Substitutions in an antibody Fv against bacterial large ribosomal subunit protein uL29

Target, uL29: MKNSEILNLTTEEIVDQIAEERTTLSKLKFAHAVSAIENPNRIKYARKAIARLQTELSNRKSADASTEGETATEAQ

Starting Fv (heavy chain H: and light chain L:, each numbered sequentially; target residues carry no prefix): VH: QVQLVQSGAEVKKPGASVKVSCKASGYTFTTHSIHWVRQAPGQGLEWMGYIIPSTGFTKYAQNFQDRVTMTRDTSISTAYMELSRLRSDDTAVYYCARHGGSRPGQYFFAYWGQGTTVTVSS VL: DIVMSQSPSSLSASVGDRVTITCKSSQSLLDSYGGDYGLAWYQQKPGKSPKLLIYWASNRASGVPDRFSGSGSGTDFTLTISSLQPEDFATYYCQQSLNGYTFGQGTKLEIK

Computed backbone of the complex, before any changes:
């Protein structure tokens, strides 16, 4: 998930995504402990996804979040 | 301009399923969640759930958990809501909606589809 | 689950009147990740989609006349229309967005 996409999620949606990514990470760690996975970068990607989501939550916690809600700017 | 255009009205019998589409335009489809809200005749608004188009992640309201499926096709910028095992009290207008704004923390539905009337009659 | 209660259920008023609609939540709507309240107000006319009026409890959405104002904190919120116009007769909903996106049951505003 790109940082621009994370910025457009509600705080509840970010929390939901963190929970989903933590479940994924737990499953990957278990599979790796039982047998080596072919691409260990999957664990790295899951950790990076959680870190990006948590960074955005932290940024919102330190800011006043008032905004006008009429324009979306999208980057892909 | 952000636009959400929904599929046309449907008439169903109890026990059937219905699949409503919501085609998005005027923005990059994968950048915002799509929410579904319904309204029975003469009643208020009831949130059903959402989908994140980039990942396909869904979260459903508890009342719909076992009957609703939300999907999307990113190649045609379209979200879908399917409701199964229909009952007469599922008769409602079904809306798709998107949050507004380009800033973090916009939690409110600024853009709505025109609504899709689903009638379930025995 | 956050329960939203609106009052009154319906209201009759005349053009030019000042009206107030209230919304109460079962728990505080203060966003733990910001300093604002996760509450919105919508207007809906028969056969039309809802229209966002107020977000973050007190901010007017784009194109909304300044006769509409929102206020409140914690669990108690108010939509005020300072001088009713003919186009304001509609149903009004509050909505929380902290957990599960719950709407109030609506307030129907009718011509007296």
């Amino acid at each position: 998930m790109k940082n621009s996409e994370i910025l457009n999620l509600t705080t509840e949606e970010i929390v939901d995504q963190i929970a989903e990514e933590r479940t994924t990470l737990s499953k990957l760690k278990f599979a790796h402990a039982v047998s080596a996975i072919e691409n260990p970068n999957r664990i790295k990607y899951a950790r990076k996804a959680i870190a990006r989501l948590q960074t955005e939550l932290s940024n919102r916690k330190s800011a006043d979040a008032s905004t006008e809600g009429e324009t979306a700017t999208e980057a892909q | 301009q952000v636009q959400l255009v929904q599929s046309g009205a449907e008439v169903k019998k109890p026990g059937a399923s219905v699949k409503v589409s919501c085609k998005a335009s005027g923005y990059t489809f994968t950048t915002h969640s799509i929410h579904w809200v319904r309204q029975a005749p003469g009643q208020g608004l009831e949130w059903m759930g959402y989908i994140i188009p980039s990942t396909g992640f869904t979260k459903y309201a508890q009342n719909f958990q076992d009957r609703v499926t939300m999907t999307r096709d990113t190649s045609i910028s379209t979200a879908y809501m399917e409701l199964s095992r229909l009952r007469s009290d599922d008769t409602a207008v079904y809306y798709c909606a998107r949050h507004g704004g380009s800033r973090p923390g916009q939690y409110f539905f600024a853009y709505w589809g025109q609504g899709t009337t689903v009638t379930v009659s025995s | 689950d956050i329960v939203m209660s609106q009052s009154p259920s319906s209201l009759s008023a005349s053009v030019g009147d000042r009206v107030t609609i209230t919304c109460k939540s079962s728990q505080s709507l203060l966003d733990s990740y910001g300093g604002d309240y996760g509450l919105a107000w919508y207007q809906q006319k028969p056969g039309k989609s809802p229209k966002l009026l107020i977000y973050w409890a007190s901010n007017r959405a784009s194109g909304v006349p300044d006769r509409f104002s929102g206020s409140g904190s914690g669990t108690d919120f108010t939509l005020t229309i300072s001088s009713l116009q003919p186009e304001d007769f509609a149903t009004y909903y509050c909505q929380q967005s902290l957990n599960g996106y719950t709407f109030g049951q609506g307030t129907k505003l009718e011509i007296k």

All structures and binding effects described here were computed rather than measured.

(1) The H:G100T + H:G101N + H:Q106E candidate was assessed, and its predicted binding was weaker than the starting design's. The pose shifted, yet H:T100 made no lasting contact, H:N101 only grazed N8, and H:E106 remained at the edge of T10. These contacts did not explain the loss.

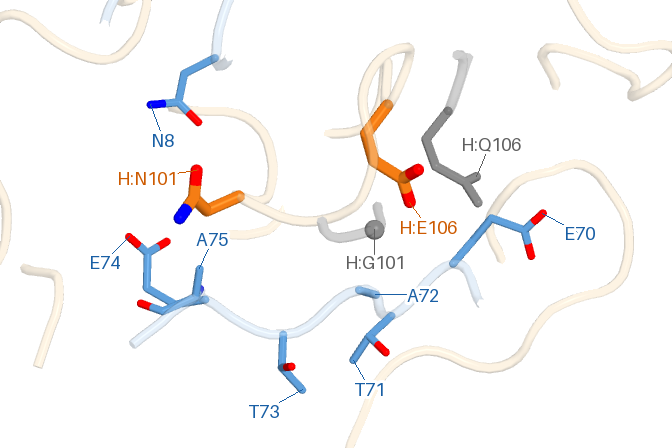
H:Q106E and H:G101N near N8 and E70–A75, with old side chains gray, new ones orange and target residues blue. In every panel, a dashed line is a polar contact in that particular model; only those that persist from model to model count as bonds in the text.

(2) In terms of predicted binding, H:Y50D + H:S102F made the Fv far inferior to the starting design. No reliable pose emerged. H:Y50 had packed against E13 and hydrogen-bonded to D16, so aspartate plausibly introduced repulsion, although added bulk at the peripheral H:102 may also have mattered.

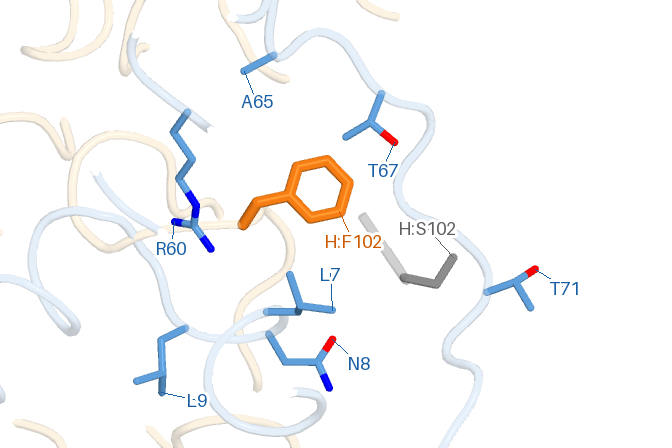
H:S102F, overlaid on the earlier pose, near N8, R60 and T71.

(3) Put simply, H:T31D + L:Y33W made the Fv stick more tightly in the model. In a shifted pose, H:D31 kept the backbone hydrogen bond to N8 despite lying near the like-charged E5. L:W33 exchanged tyrosine's contacts with T11, L57, R60 and K61 for a backbone bond to D64. New hydrogen bonds (H:S54 to E5, H:S102 to N8, L:Y101 to E13) may have outweighed losses at H:S33, H:H99 and H:Y107. Both substitutions were carried forward.

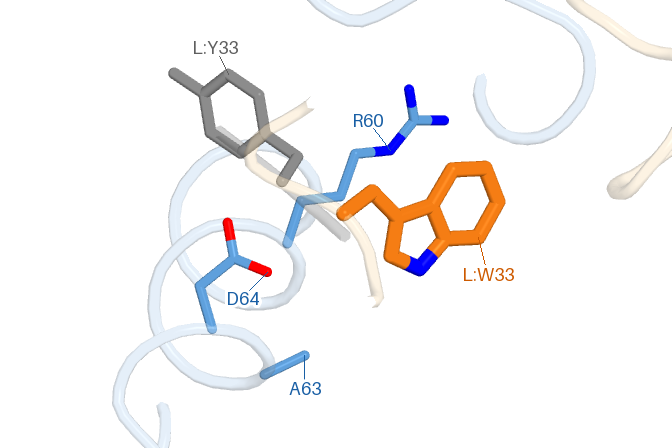
L:Y33W near R60, A63 and D64, with the old binder overlaid on the new pose.

(4) With H:T30D + H:F57K + L:D31N, affinity was expected to fall far below that of the best design so far. The complex could not be placed confidently. H:F57 had lain against D16, Q17 and E20, whereas the other two positions were marginal, making loss of its nonpolar surface a plausible cause.

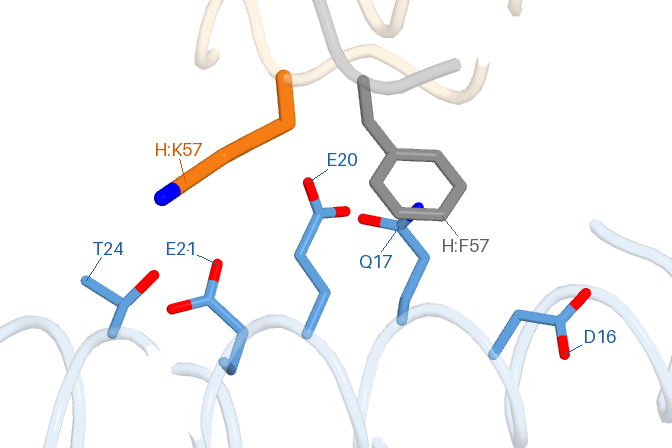
H:F57K beside D16, Q17 and E20.

(5) Per the model, H:S54R + H:F57T + L:L98K probably impaired recognition. H:R54 turned a hydrogen bond with E5 into a salt bridge, and H:T57 hydrogen-bonded to Q17, but L:K98 made no stable contact. Both H:57 and H:K59 stopped packing against D16, and H:S102 lost its backbone bond to N8, perhaps outweighing the gains.

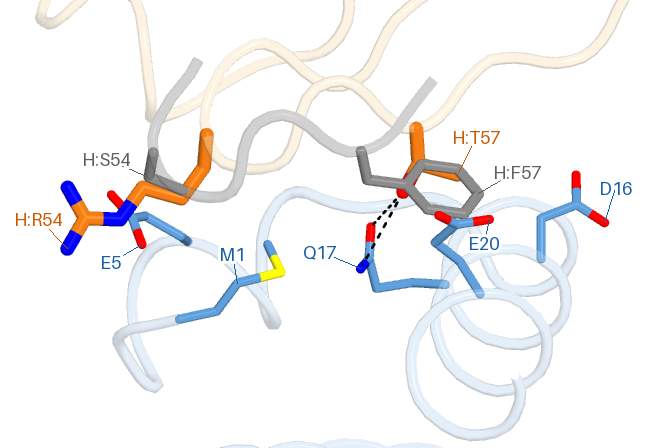
H:F57T and H:S54R with M1, E5, D16, Q17 and E20.

(6) The computed affinity of H:I52P + H:F57T + L:S32L came out far behind that of the best design so far. No convincing pose was found, although H:F57T had allowed one in candidate 5. Proline may have distorted the loop where H:I52 met M1 and Q17; L:S32 had only skirted R60 and D64.

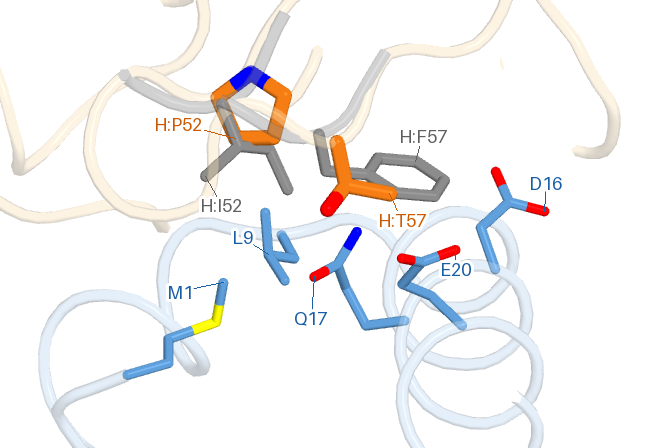
H:I52P and H:F57T, overlaid on the earlier pose, near M1, D16, Q17 and E20.

(7) For H:I52M + H:Y107F + L:Y101W, modelled binding was weaker than that of the best design so far. The pose moved, and H:M52 additionally reached E5 and L9. However, removing the tyrosine hydroxyls left H:F107 and L:W101 merely packing where there had been hydrogen bonds to T11 and E13, respectively. Extra packing apparently did not compensate.

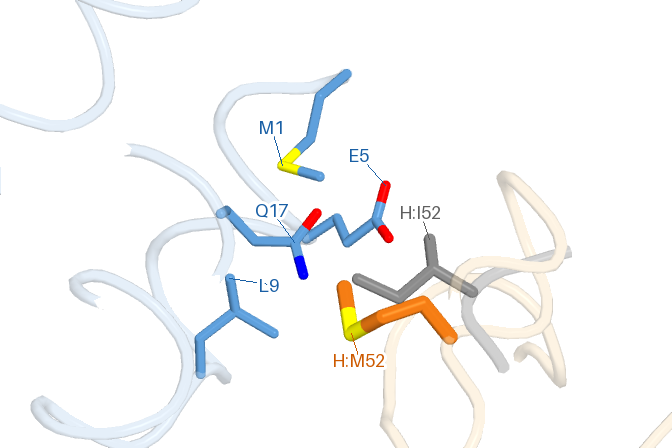
H:I52M among M1, E5, L9 and Q17.

(8) H:Y50H + H:H99L + L:W33R made the Fv inferior in predicted binding to the best design so far. In an altered pose, H:H50 hydrogen-bonded to E13 instead of D16, and H:H35 lost its own E13 bond. L:R33 rested against R60 without the D64 bond, while H:L99 stayed marginal. Poorer bonding to these acidic residues was a possible cause.

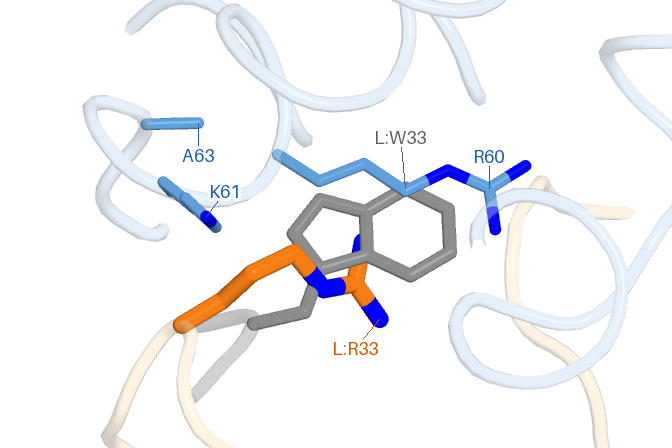
L:W33R near R60, K61 and A63, with the old binder overlaid on the new pose.

(9) In short, H:S54F + H:S102T + L:G35S was predicted to make the Fv stick far less tightly. No dependable pose remained. H:S54 and H:S102 had hydrogen-bonded to E5 and N8, respectively, while L:G35 had no lasting contact. Phenylalanine could not supply the E5 bond, which may have contributed.

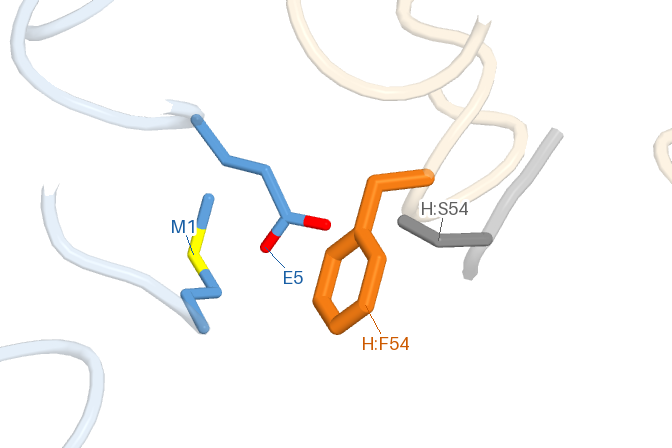
H:S54F beside M1 and E5.

(10) When the Fv carried H:H32S + H:Y107E + L:W33Y, its computed affinity fell. H:E107 kept a hydrogen bond to T11 and gained a salt bridge with R60, and L:Y33 recovered its backbone bond with K61. However, H:S32 no longer packed against N8, and the hydrogen bonds to E5, N8 and E13 gained in candidate 3 disappeared, possibly the greater cost.

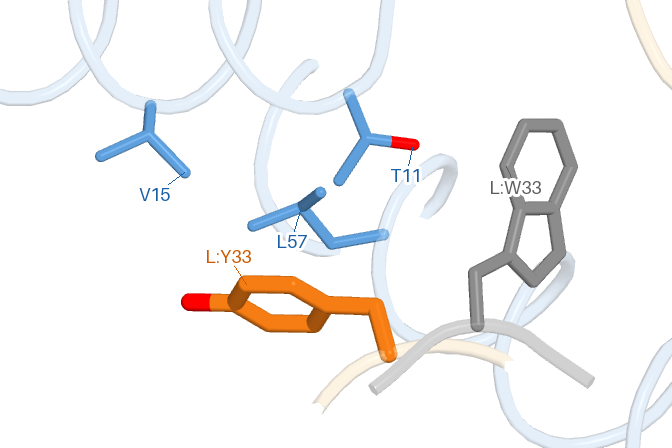
L:W33Y near T11, V15 and L57, with the old binder overlaid on the new pose.

(11) According to the model, H:T55L + H:F57Y + H:Y107F probably impaired recognition severely. H:F107 lacked the hydroxyl for bonding to T11, while the other substitutions enlarged side chains near Q17. Without a trustworthy pose, their effects could not be separated.

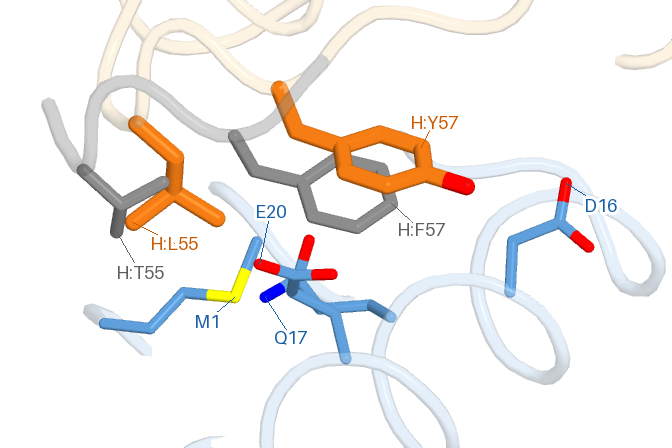
H:F57Y and H:T55L with M1, D16, Q17 and E20.

(12) Set against the best design so far, H:S33D + L:S32R came out behind in predicted affinity. H:D33 put a negative charge beside E13, which serine had only brushed, and L:R32 found no steady partner. Repulsion could explain why H:H35 lost its bond to E13 and both H:Y50 and H:F57 lost contacts with D16.

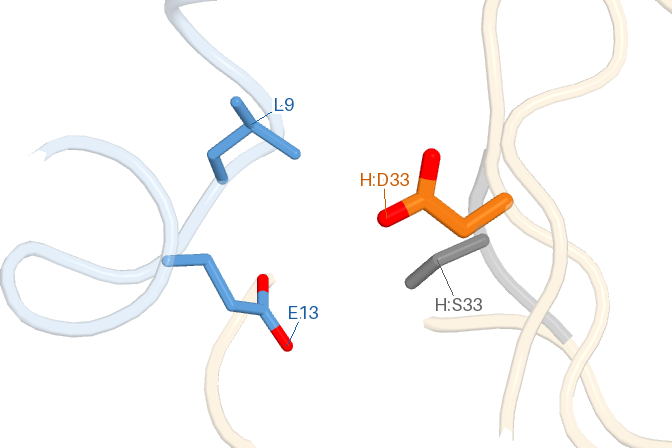
H:S33D beside L9 and E13.

(13) The H:F57L + H:S102T candidate was assessed, and its predicted binding was on par with the best design so far. Leucine covered D16, Q17 and E20 as phenylalanine had, suggesting that aromaticity was dispensable. H:T102 lost the hydrogen bonds to N8, while H:D31 traded N8 for S4. Neither substitution was kept.

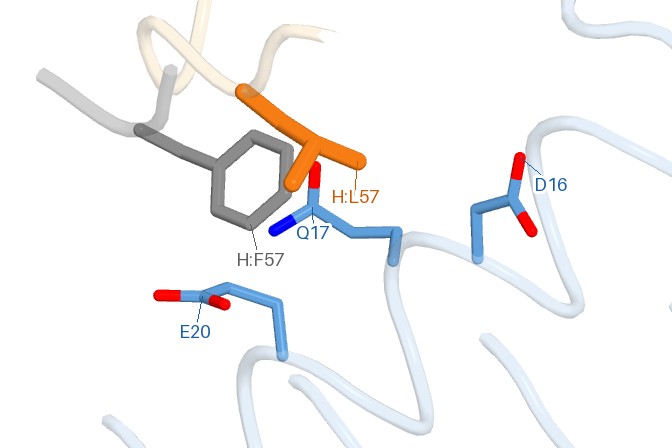
H:F57L against D16, Q17 and E20.

(14) In modelled binding, H:H35T + L:L98I + L:N99L left the Fv far inferior to the best design so far. No credible pose resulted. Threonine was probably too short to preserve histidine's hydrogen bond to E13; the two light-chain residues had only grazed E12.

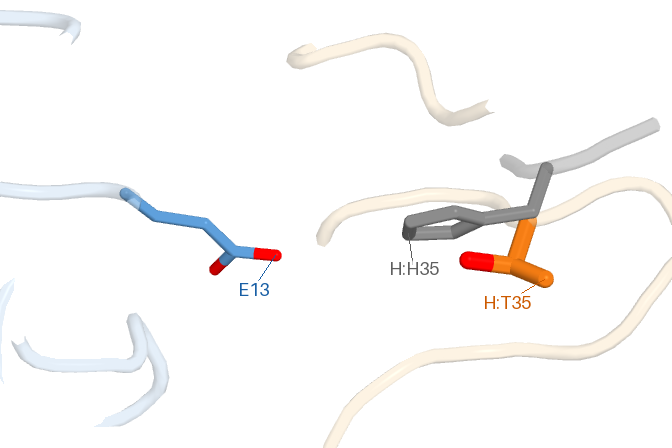
H:H35T beside E13.

(15) Put simply, H:H35N + H:I52Q + L:N99K made the Fv stick far less tightly in the prediction. The pose was uncertain. The H:H35 bond to E13 was again at stake, along with H:I52 packing against M1 and Q17, and lysine near E12 evidently offered no rescue.

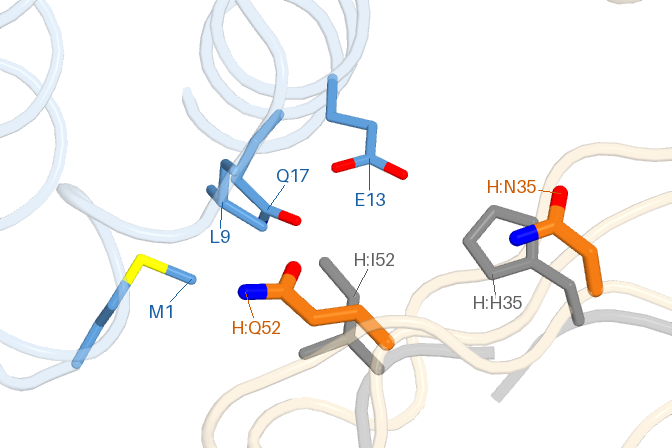
H:I52Q and H:H35N with M1, L9, E13 and Q17.

(16) With H:S102G + L:G35R + L:D36Y, affinity was expected to rise. H:G102 gave up serine's side-chain bond to N8 but kept the backbone one. L:R35, at a previously unengaged position, hydrogen-bonded to the K61 backbone and packed against A65, while L:Y36 made no stable contact. H:S33 regained its E13 bond as L:Y101 lost its own. Arginine's reach plausibly helped, though it was not tested alone. All three substitutions were carried forward.

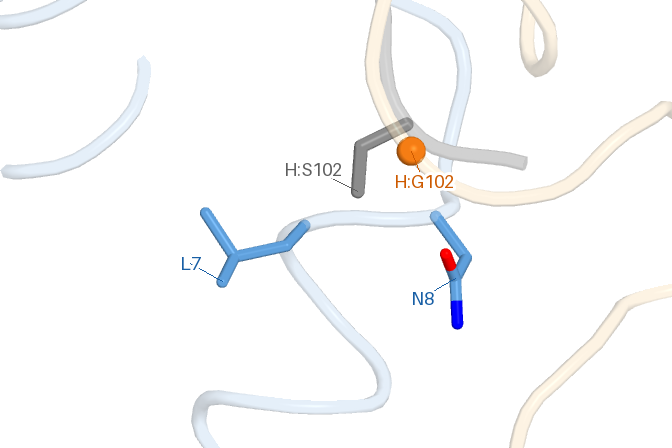
H:S102G near L7 and N8, with the old binder overlaid on the new pose.

(17) The predicted affinity of H:G101D + H:P104L + H:Y107P came out ahead of that of the best design so far. The pose shifted, and H:L104 gained packing and a backbone hydrogen bond with R60, where proline had no steady contact. This may have offset the loss of the H:Y107 bond to T11 and the H:G102 bond to N8. H:P107 rested against T10, and H:D101 had no lasting partner. All three were kept, their separate contributions unresolved.

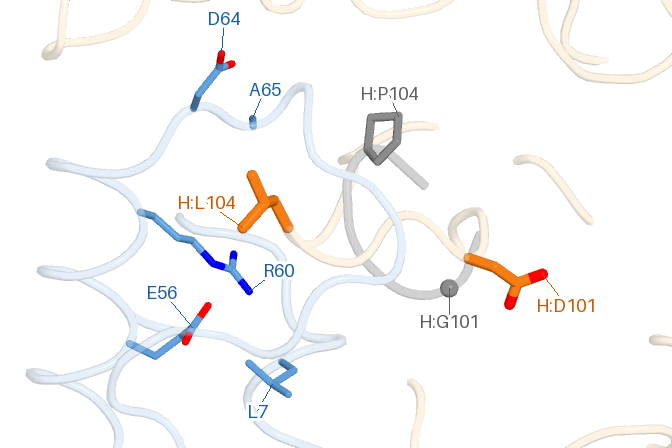
H:P104L and H:G101D near L7, E56 and R60, with the old binder overlaid on the new pose.

Candidate 17 was the best overall, combining H:T31D + H:G101D + H:S102G + H:P104L + H:Y107P + L:Y33W + L:G35R + L:D36Y. Its predicted binding was far better than the starting design's, and its interface was modelled with moderate confidence.

Final Fv: VH: QVQLVQSGAEVKKPGASVKVSCKASGYTFTDHSIHWVRQAPGQGLEWMGYIIPSTGFTKYAQNFQDRVTMTRDTSISTAYMELSRLRSDDTAVYYCARHGDGRLGQPFFAYWGQGTTVTVSS VL: DIVMSQSPSSLSASVGDRVTITCKSSQSLLDSWGRYYGLAWYQQKPGKSPKLLIYWASNRASGVPDRFSGSGSGTDFTLTISSLQPEDFATYYCQQSLNGYTFGQGTKLEIK

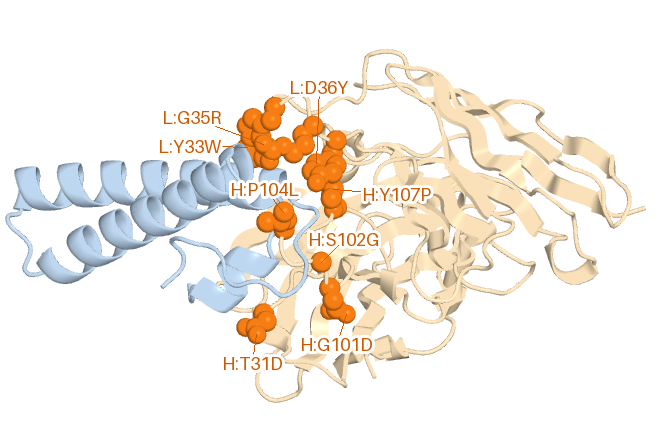
The final complex, with the target pale blue, the binder pale orange and side chains that differ from the start as orange spheres.

The predictions favored preserving the partners of the target's acidic helix: hydrogen-bonding H:S33 and H:H35 at E13, tyrosine at H:50 spanning E13 and D16, positive H:K59 at E12 and D16, and a nonpolar phenylalanine or leucine at H:57. Near the target's N terminus, they favored a small hydrogen-bonding residue at H:54 for E5, with H:H32 and the H:D31 backbone holding N8, and H:H99 and H:P107 against T10. Around R60 and K61, they favored aromatic packing from L:W33, a long donor such as L:R35 reaching the target's backbone, and leucine at H:104.

Disfavored candidates placed aspartate at H:33 or H:50, replaced H:H35 or H:I52, enlarged H:S54, or put polar groups at H:57. New salt bridges did not rescue candidates that lost other contacts. Because every candidate combined substitutions, these preferences for individual positions remain inferences.